How can a small protein grip a surface that combines an open strand edge, whose backbone needs hydrogen-bond partners, with helices and loops bearing both greasy and polar side chains? This is the problem posed by our target, a bacterial GIY-YIG nuclease family protein.

The target sequence: MNQFPKNVIENLKNYVYIYSDPITEKMFYVGKGKGNRVFDHLKDKKECEKVTYLNELLEKGLQPKIEILIHGF

The starting design, an 87-residue minibinder: NPPLRTPLKLRGINLGDSFEEQAERVLEQPRVRIILRFRRGKRVTEVTIHISKDYLKSPKNREKARKLILSFLQAAEEEGMTLEVLN

A model of the two together, with the target as the first chain:
């Protein structure tokens, strides 16, 4: 299961993350969350379908490039 | 196999250092990125955490970043995650 360890979650706090196309590197989604939020769209089909581009990548057997840009707030 | 399944691989950093020393080496790099890879069978999910040099100019933020890096190093040892820190 993709998840951050608890002590990492405590130190990461709130964060801003992006998903990008793994080939073109073009950003297609920006999110804010805490805990394991960054993984929710990858684990839950309902959440994945809310991001059409992500759903299409995953159906092709690809993974998004995932980056956390801001943290600690 | 061993408890330390995924030693920290850092460019320009001694692998035999303590976690505290490794964290300081990471913070001294020109570019601080923490790359986590989660492997489940054939599937690999990769997350990159960026820590900007501007963020690190603040001593308060630098201490927050140090604690975050330490938590990753400790977690990688305990939970079997692959941790790579690149400059």
């Amino acid at each position: 299961m993709n998840q951050f360890p608890k002590n990492v979650i405590e130190n990461l706090k709130n964060y801003v993350y992006i998903y990008s196309d793994p080939i073109t590197e073009k950003m297609f989604y920006v999110g804010k969350g805490k805990g394991n939020r960054v993984f929710d769209h990858l684990k839950d089909k309902k959440e994945c379908e809310k991001v059409t581009y992500l759903n299409e990548l995953l159906e092709k057997g690809l993974q998004p490039k995932i980056e956390i840009l801001i943290h600690g707030f | 196999n061993p408890p330390l399944r995924t030693p920290l691989k850092l460019r320009g950093i001694n692998l035999g250092d303590s976690f505290e020393e490794q964290a300081e080496r990471v913070l001294e790099q020109p570019r601080v990125r923490i790359i986590l890879r989660f492997r489940r069978g054939k599937r690999v999910t990769e997350v990159t955490i960026h820590i900007s040099k501007d963020y690190l100019k603040s001593p308060k933020n630098r201490e927050k970043a140090r604690k975050l890096i330490l938590s990753f190093l400790q977690a990688a040892e305990e939970e079997g995650m692959t941790l790579e820190v690149l400059n």

All structures and binding outcomes here come from computation, not from measurement. Each design is made from the best one so far, the incumbent, and compared with it. Target residues are always identified as such; all others belong to the binder.

Problem. On the binder's third strand, R43 rests against target Q63, and V47 against target F39, I66 and I68. What does R43→S + V47→W do?

Solution. Predicted affinity falls. S43 has no stable partner, W47 meets target M1, F4 and F39 while leaving the isoleucines, and nearby L36 and F38 lose contacts. Tryptophan may be too bulky for the valine's niche, though either mutation could be responsible.

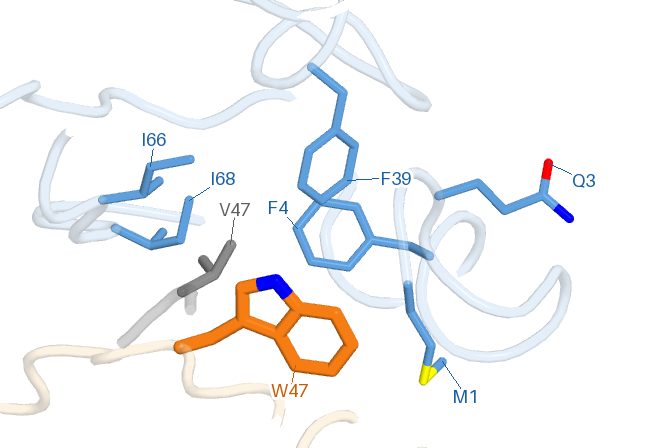
V47→W, with the old side chain gray, the new one orange, and target M1, Q3, F4, F39, I66 and I68 blue. Throughout, dashed lines are the polar contacts of just the one model drawn; some don't hold up in repeat predictions, and the text doesn't count them.

Problem. R43 touches target Q63, while E79, on the third helix, lies against target P5. What about R43→T + E79→H?

Solution. The pair is predicted to be neutral and is not kept. T43 only grazes target Q63, and H79 still meets target P5, suggesting that neither original charge is essential.

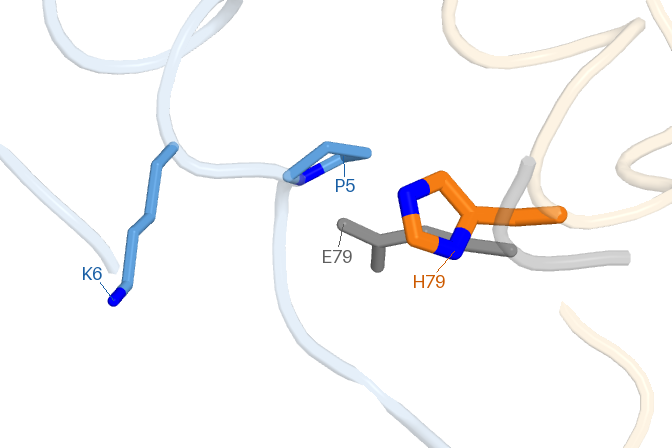
E79→H beside target P5 and K6.

Problem. Strand residue E46 brushes target I66. Helix residue S71 sits against target N7 and V8, with a backbone hydrogen bond to that asparagine. How does E46→K + S71→F fare?

Solution. Computed binding goes down sharply. No reliable bound structure emerges, so contacts cannot explain the loss. One guess is that a phenyl ring cannot fit where serine does.

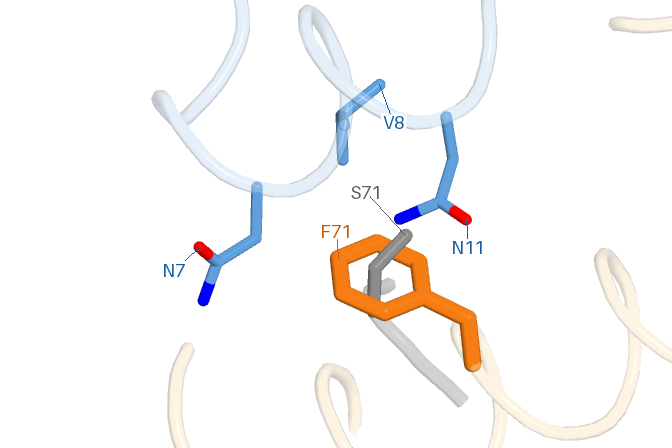
S71→F with target N7, V8 and N11.

Problem. H50 hydrogen-bonds to target E67 and pairs its backbone with target I68; E79 touches target P5. What follows from H50→S + E79→F?

Solution. Predicted affinity holds level, and the incumbent stays. Both new residues preserve these contacts, and Y55 gains a hydrogen bond to the backbone of target H71. A hydroxyl can apparently stand in for the imidazole.

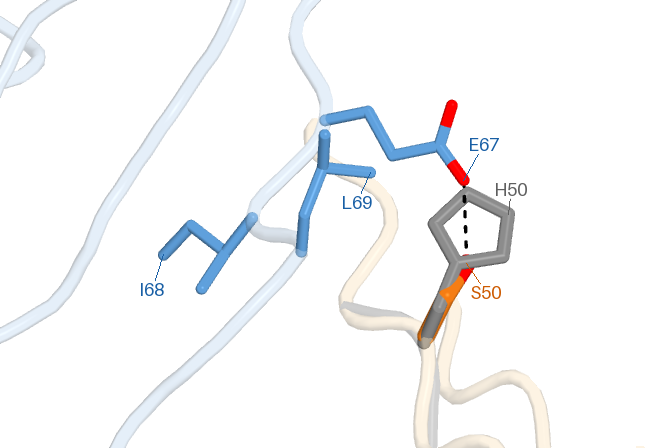
H50→S alongside target E67, I68 and L69.

Problem. R40, on the second strand, hydrogen-bonds to the backbone of target M1, and E46 skims target I66. Does R40→K + E46→L matter?

Solution. Computed binding hardly moves, so neither is retained. K40 loses the hydrogen bond, and L46 remains marginal. That bond to the target's chain end, probably a mobile region, seems worth little.

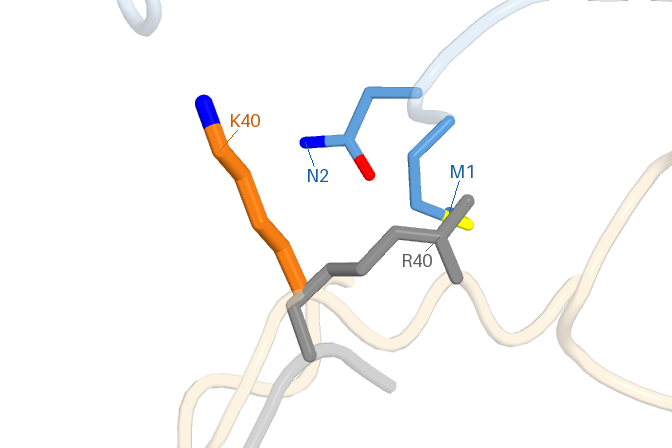
R40→K near target M1 and N2.

Problem. F72, on the third helix, leans on target V8. What happens when F72→Y adds a hydroxyl?

Solution. The mutation is predicted to be deleterious. Y72 still touches target V8, while R40 loses its bond to target M1. The likely cost is moving a polar group out of water into nonpolar surroundings with no hydrogen-bond partner.

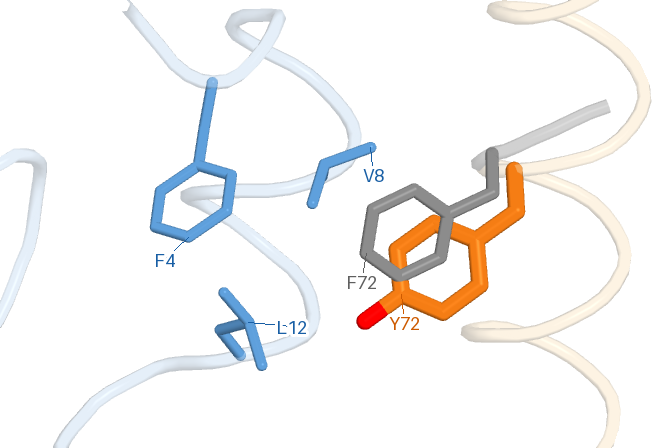
F72→Y among target F4, V8 and L12.

Problem. Neither V32, in a loop, nor E77, on the third helix, keeps contact with the target. What do you expect of V32→P + E77→K?

Solution. The modelled interface improves greatly, and this design becomes the incumbent. Neither new residue engages the target. H50 gains a backbone hydrogen bond to target H71, while R40 and Y55 lose contacts, which hardly explains so large a gain. Proline may stiffen the loop, or the charge reversal may help indirectly.

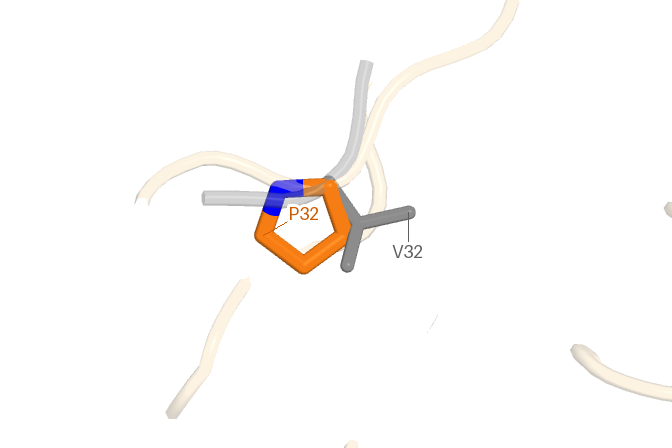
V32→P, with no target residue close enough to draw.

Problem. E46 and K67 make only glancing contact with target I66 and N11, respectively. Where does E46→R + K67→R lead?

Solution. Predicted affinity is essentially unchanged, and the pair is set aside. R46 pairs its backbone with target I66, R67 stays peripheral, and V47 loses target I68. Neither arginine side chain appears to find a useful partner.

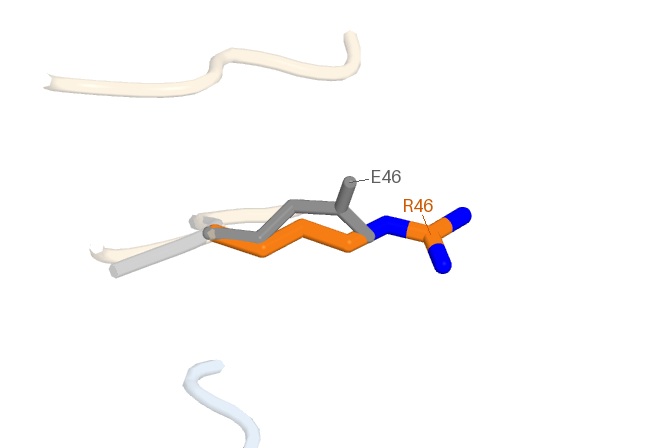
E46→R, with no target residue within drawing range.

Problem. Loop residue I51 grazes target H71, and helix residue L68 nestles among target N11, L12 and H71. What comes of I51→V + L68→P?

Solution. The pair is computed to be strongly unfavorable. V51 remains marginal, P68 keeps only target N11, and S71 loses target V8. Proline is the likelier culprit, since it lacks both leucine's reach and the amide hydrogen that a helix uses.

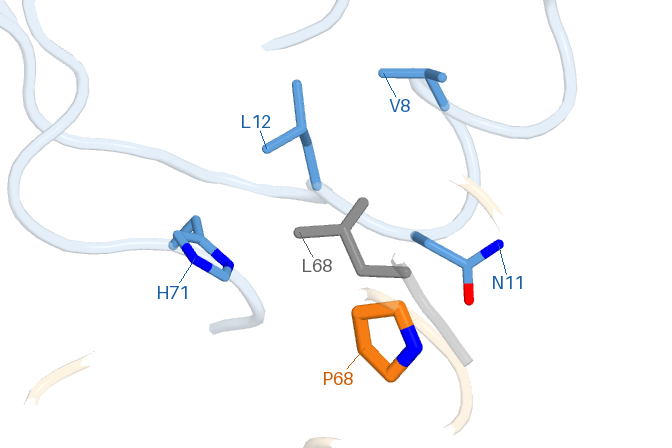
L68→P facing target V8, N11, L12 and H71.

Problem. S71 lies against target N7 and V8. How does the longer side chain of S71→Q do?

Solution. Predicted affinity falls. Q71 gains a hydrogen bond to target N11 but gives up target V8. A small residue probably lets the helices approach closely, which an extra hydrogen bond need not repay.

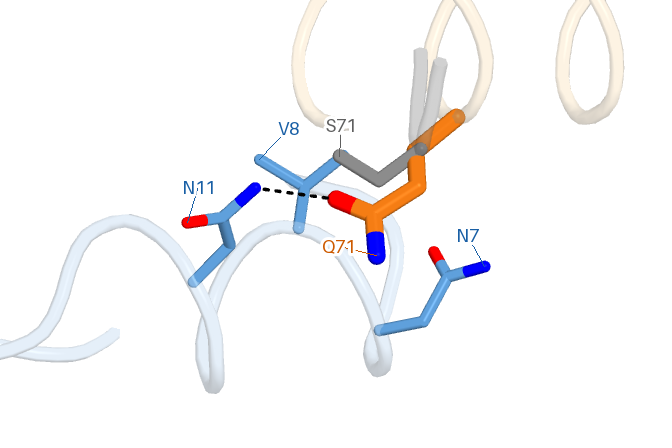
S71→Q next to target N7, V8 and N11.

Problem. L68 contacts target N11, L12 and H71. What if L68→F makes it aromatic?

Solution. The modelled interface deteriorates badly. F68 reaches the same residues, yet S71 loses target N7 and V8. The rigid ring may prop the helices apart, so hydrophobicity alone seems insufficient here.

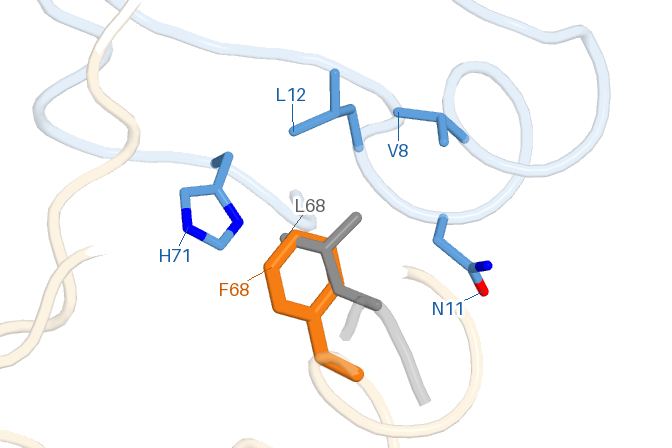
L68→F amid target V8, N11, L12 and H71.

Problem. E79 rests on target P5. What does reversing its charge with E79→R do?

Solution. The mutation is predicted to be neutral and is left behind. R79 touches the proline just as glutamate, histidine and phenylalanine do, suggesting a contact with little chemical preference.

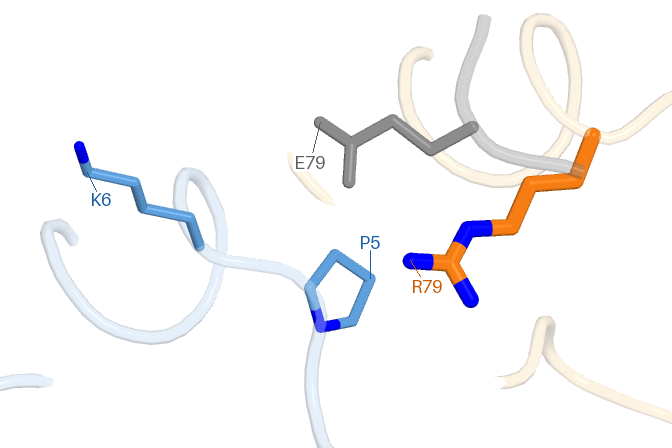
E79→R by target P5 and K6.

Problem. I51 lightly touches target H71, and K64, on the third helix, hydrogen-bonds to the backbone of target G72. What is the effect of I51→D + K64→E?

Solution. Predicted affinity falls steeply. The binder cannot be placed with confidence, so any explanation is tentative. Glutamate cannot donate lysine's hydrogen bond, and aspartate may disturb the binder's own packing.

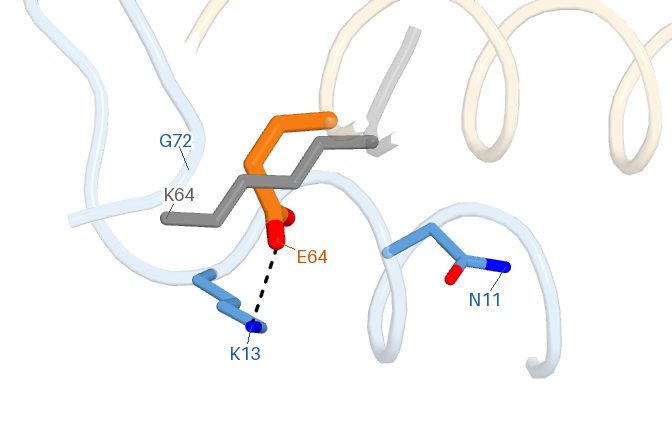
K64→E with target N11, K13 and G72.

Problem. H50 hydrogen-bonds to target E67 and makes backbone bonds with target I68 and H71; F72 touches target V8. How does H50→R + F72→L compare?

Solution. Computed binding goes down. R50 forms a salt bridge with target E67 and keeps the strand pairing, but loses the bond to target H71. L72 still reaches target V8. Either the lost bond or leucine's smaller surface could outweigh the salt bridge.

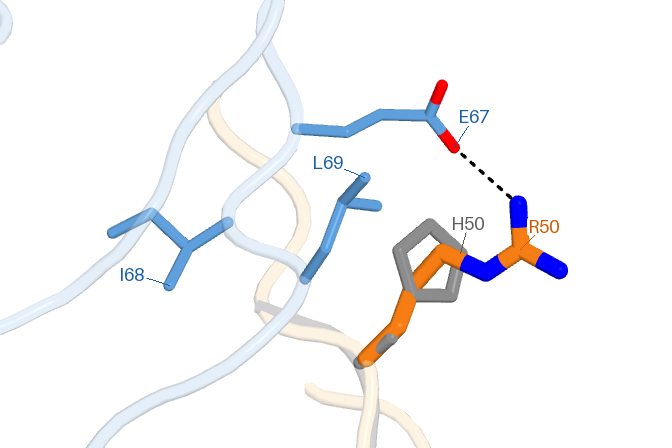
H50→R opposite target E67, I68 and L69.

Problem. In the incumbent, R43 only brushes target Q63, and E84, on the fourth strand, has no lasting target contact. What of R43→T + E84→K?

Solution. Predicted affinity rises, and both mutations are carried forward. T43 settles against target Q63, while K84 stays out of contact. Threonine suits strands, but the earlier pair containing it is predicted to be neutral, so the gain cannot be assigned to it alone.

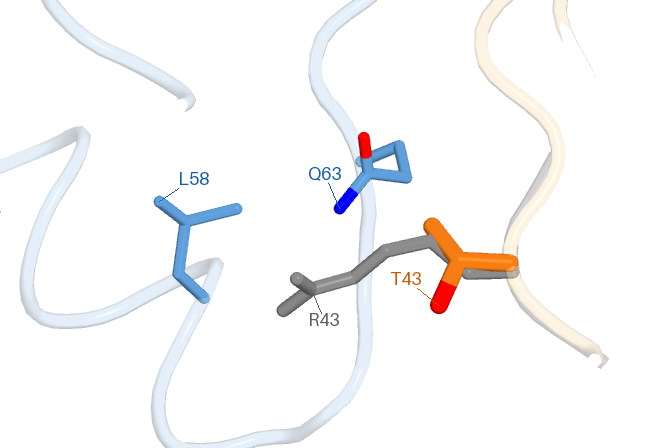
R43→T near target L58 and Q63.

Problem. P7, on the binder's first strand, makes no persistent contact with the target. What does P7→E bring?

Solution. The mutation is predicted to be beneficial and joins the incumbent. E7 is also off the interface, so contacts offer no explanation. Restoring a backbone amide hydrogen may steady the strand.

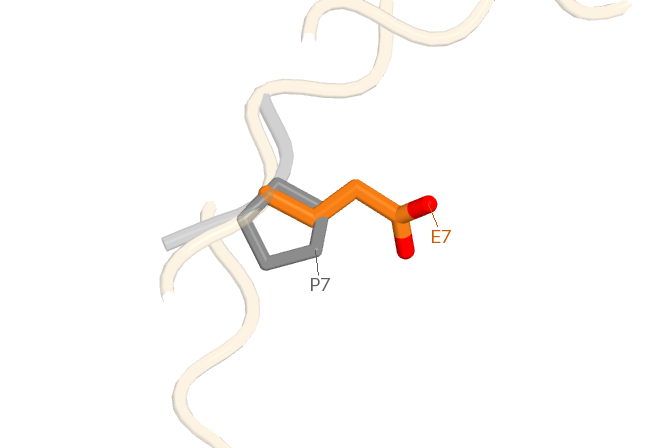
P7→E, with no target residue near enough to show.

Problem. L68 now touches target N11 and L12, and F72 touches target F4 and V8. How does L68→I + F72→L turn out?

Solution. The modelled interface deteriorates. I68 adds target V8, L72 trades target F4 for target P5, and S71, A75 and E79 lose contacts. The helix seems to seat differently. Both designs containing L72 lose predicted affinity, although neither isolates it.

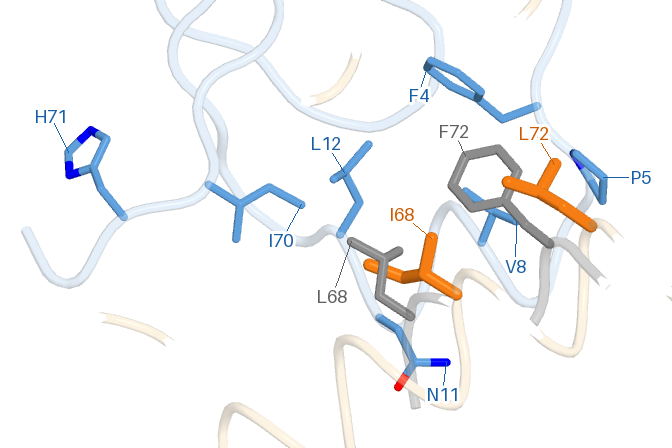
L68→I + F72→L with target residues including F4, P5, V8, N11 and L12.

Problem. R40 now only skims target M1 and N2. What would you predict for R40→H?

Solution. Computed binding stays about level, and arginine remains. H40 does hydrogen-bond to target N2, but at the rim such a bond may merely replace one with water.

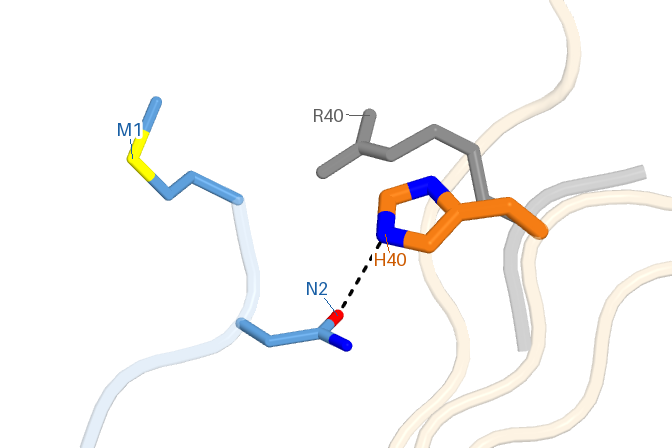
R40→H beside target M1 and N2.

Problem. Y55, on the second helix, lies against target H71, and E79 against target P5. What results from Y55→R + E79→H?

Solution. The pair is predicted to be neutral, leaving the incumbent in place. R55 lets go of the target while H79 keeps the proline contact, so the tyrosine appears dispensable.

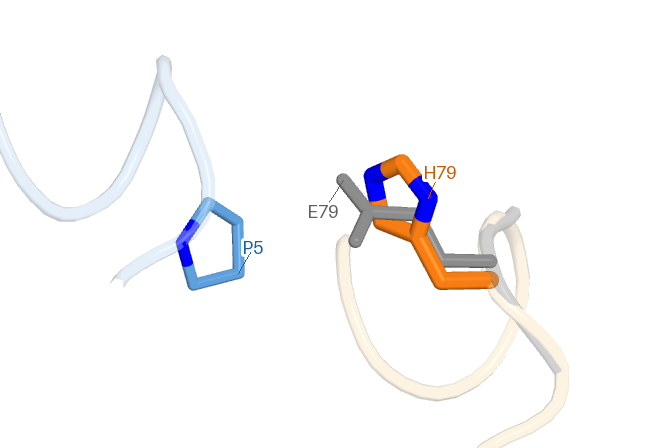
E79→H against target P5.

The best design overall carries P7→E + V32→P + R43→T + E77→K + E84→K. Its computed binding is far better than that of the start, and its interface is predicted with confidence.

Its sequence: NPPLRTELKLRGINLGDSFEEQAERVLEQPRPRIILRFRRGKTVTEVTIHISKDYLKSPKNREKARKLILSFLQAAKEEGMTLKVLN

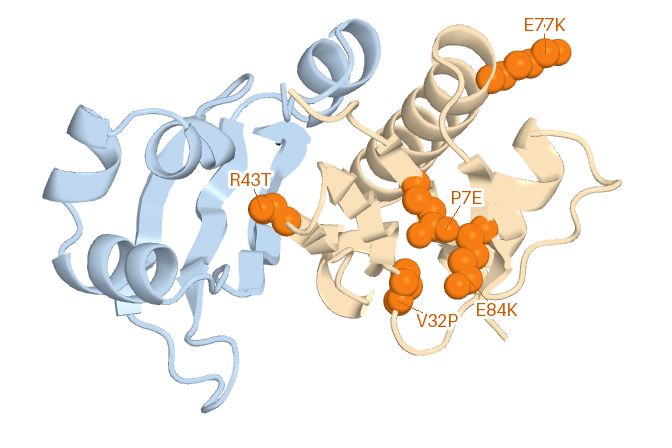
The final complex, with the target pale blue, the binder pale orange, and side chains that differ from the start as orange spheres.

What, then, does this target want? The predictions favor a strand that pairs with target I66 and I68 through the backbones of T48 and H50. Along it, they favor a compact hydrophobe at 47 and a hydrogen-bond partner for target E67 at 50, with L36 and F38 covering target F4 and F39 from the adjacent strand. They also favor a closely seated helix: leucine at 68, a small residue at 71, phenylalanine at 72, and possibly lysine at 64 to reach the backbone of target G72. Positions 40, 55 and 79 appear tolerant.

The models argue against bulk at 47 or 71, proline or phenylalanine at 68, tyrosine and probably leucine at 72, and acids at 51 and 64 together, though several of these warnings rest on paired mutations. The predicted gains come from leaving this central packing intact and changing residues at the rim or away from the interface, perhaps by steadying the binder's own fold.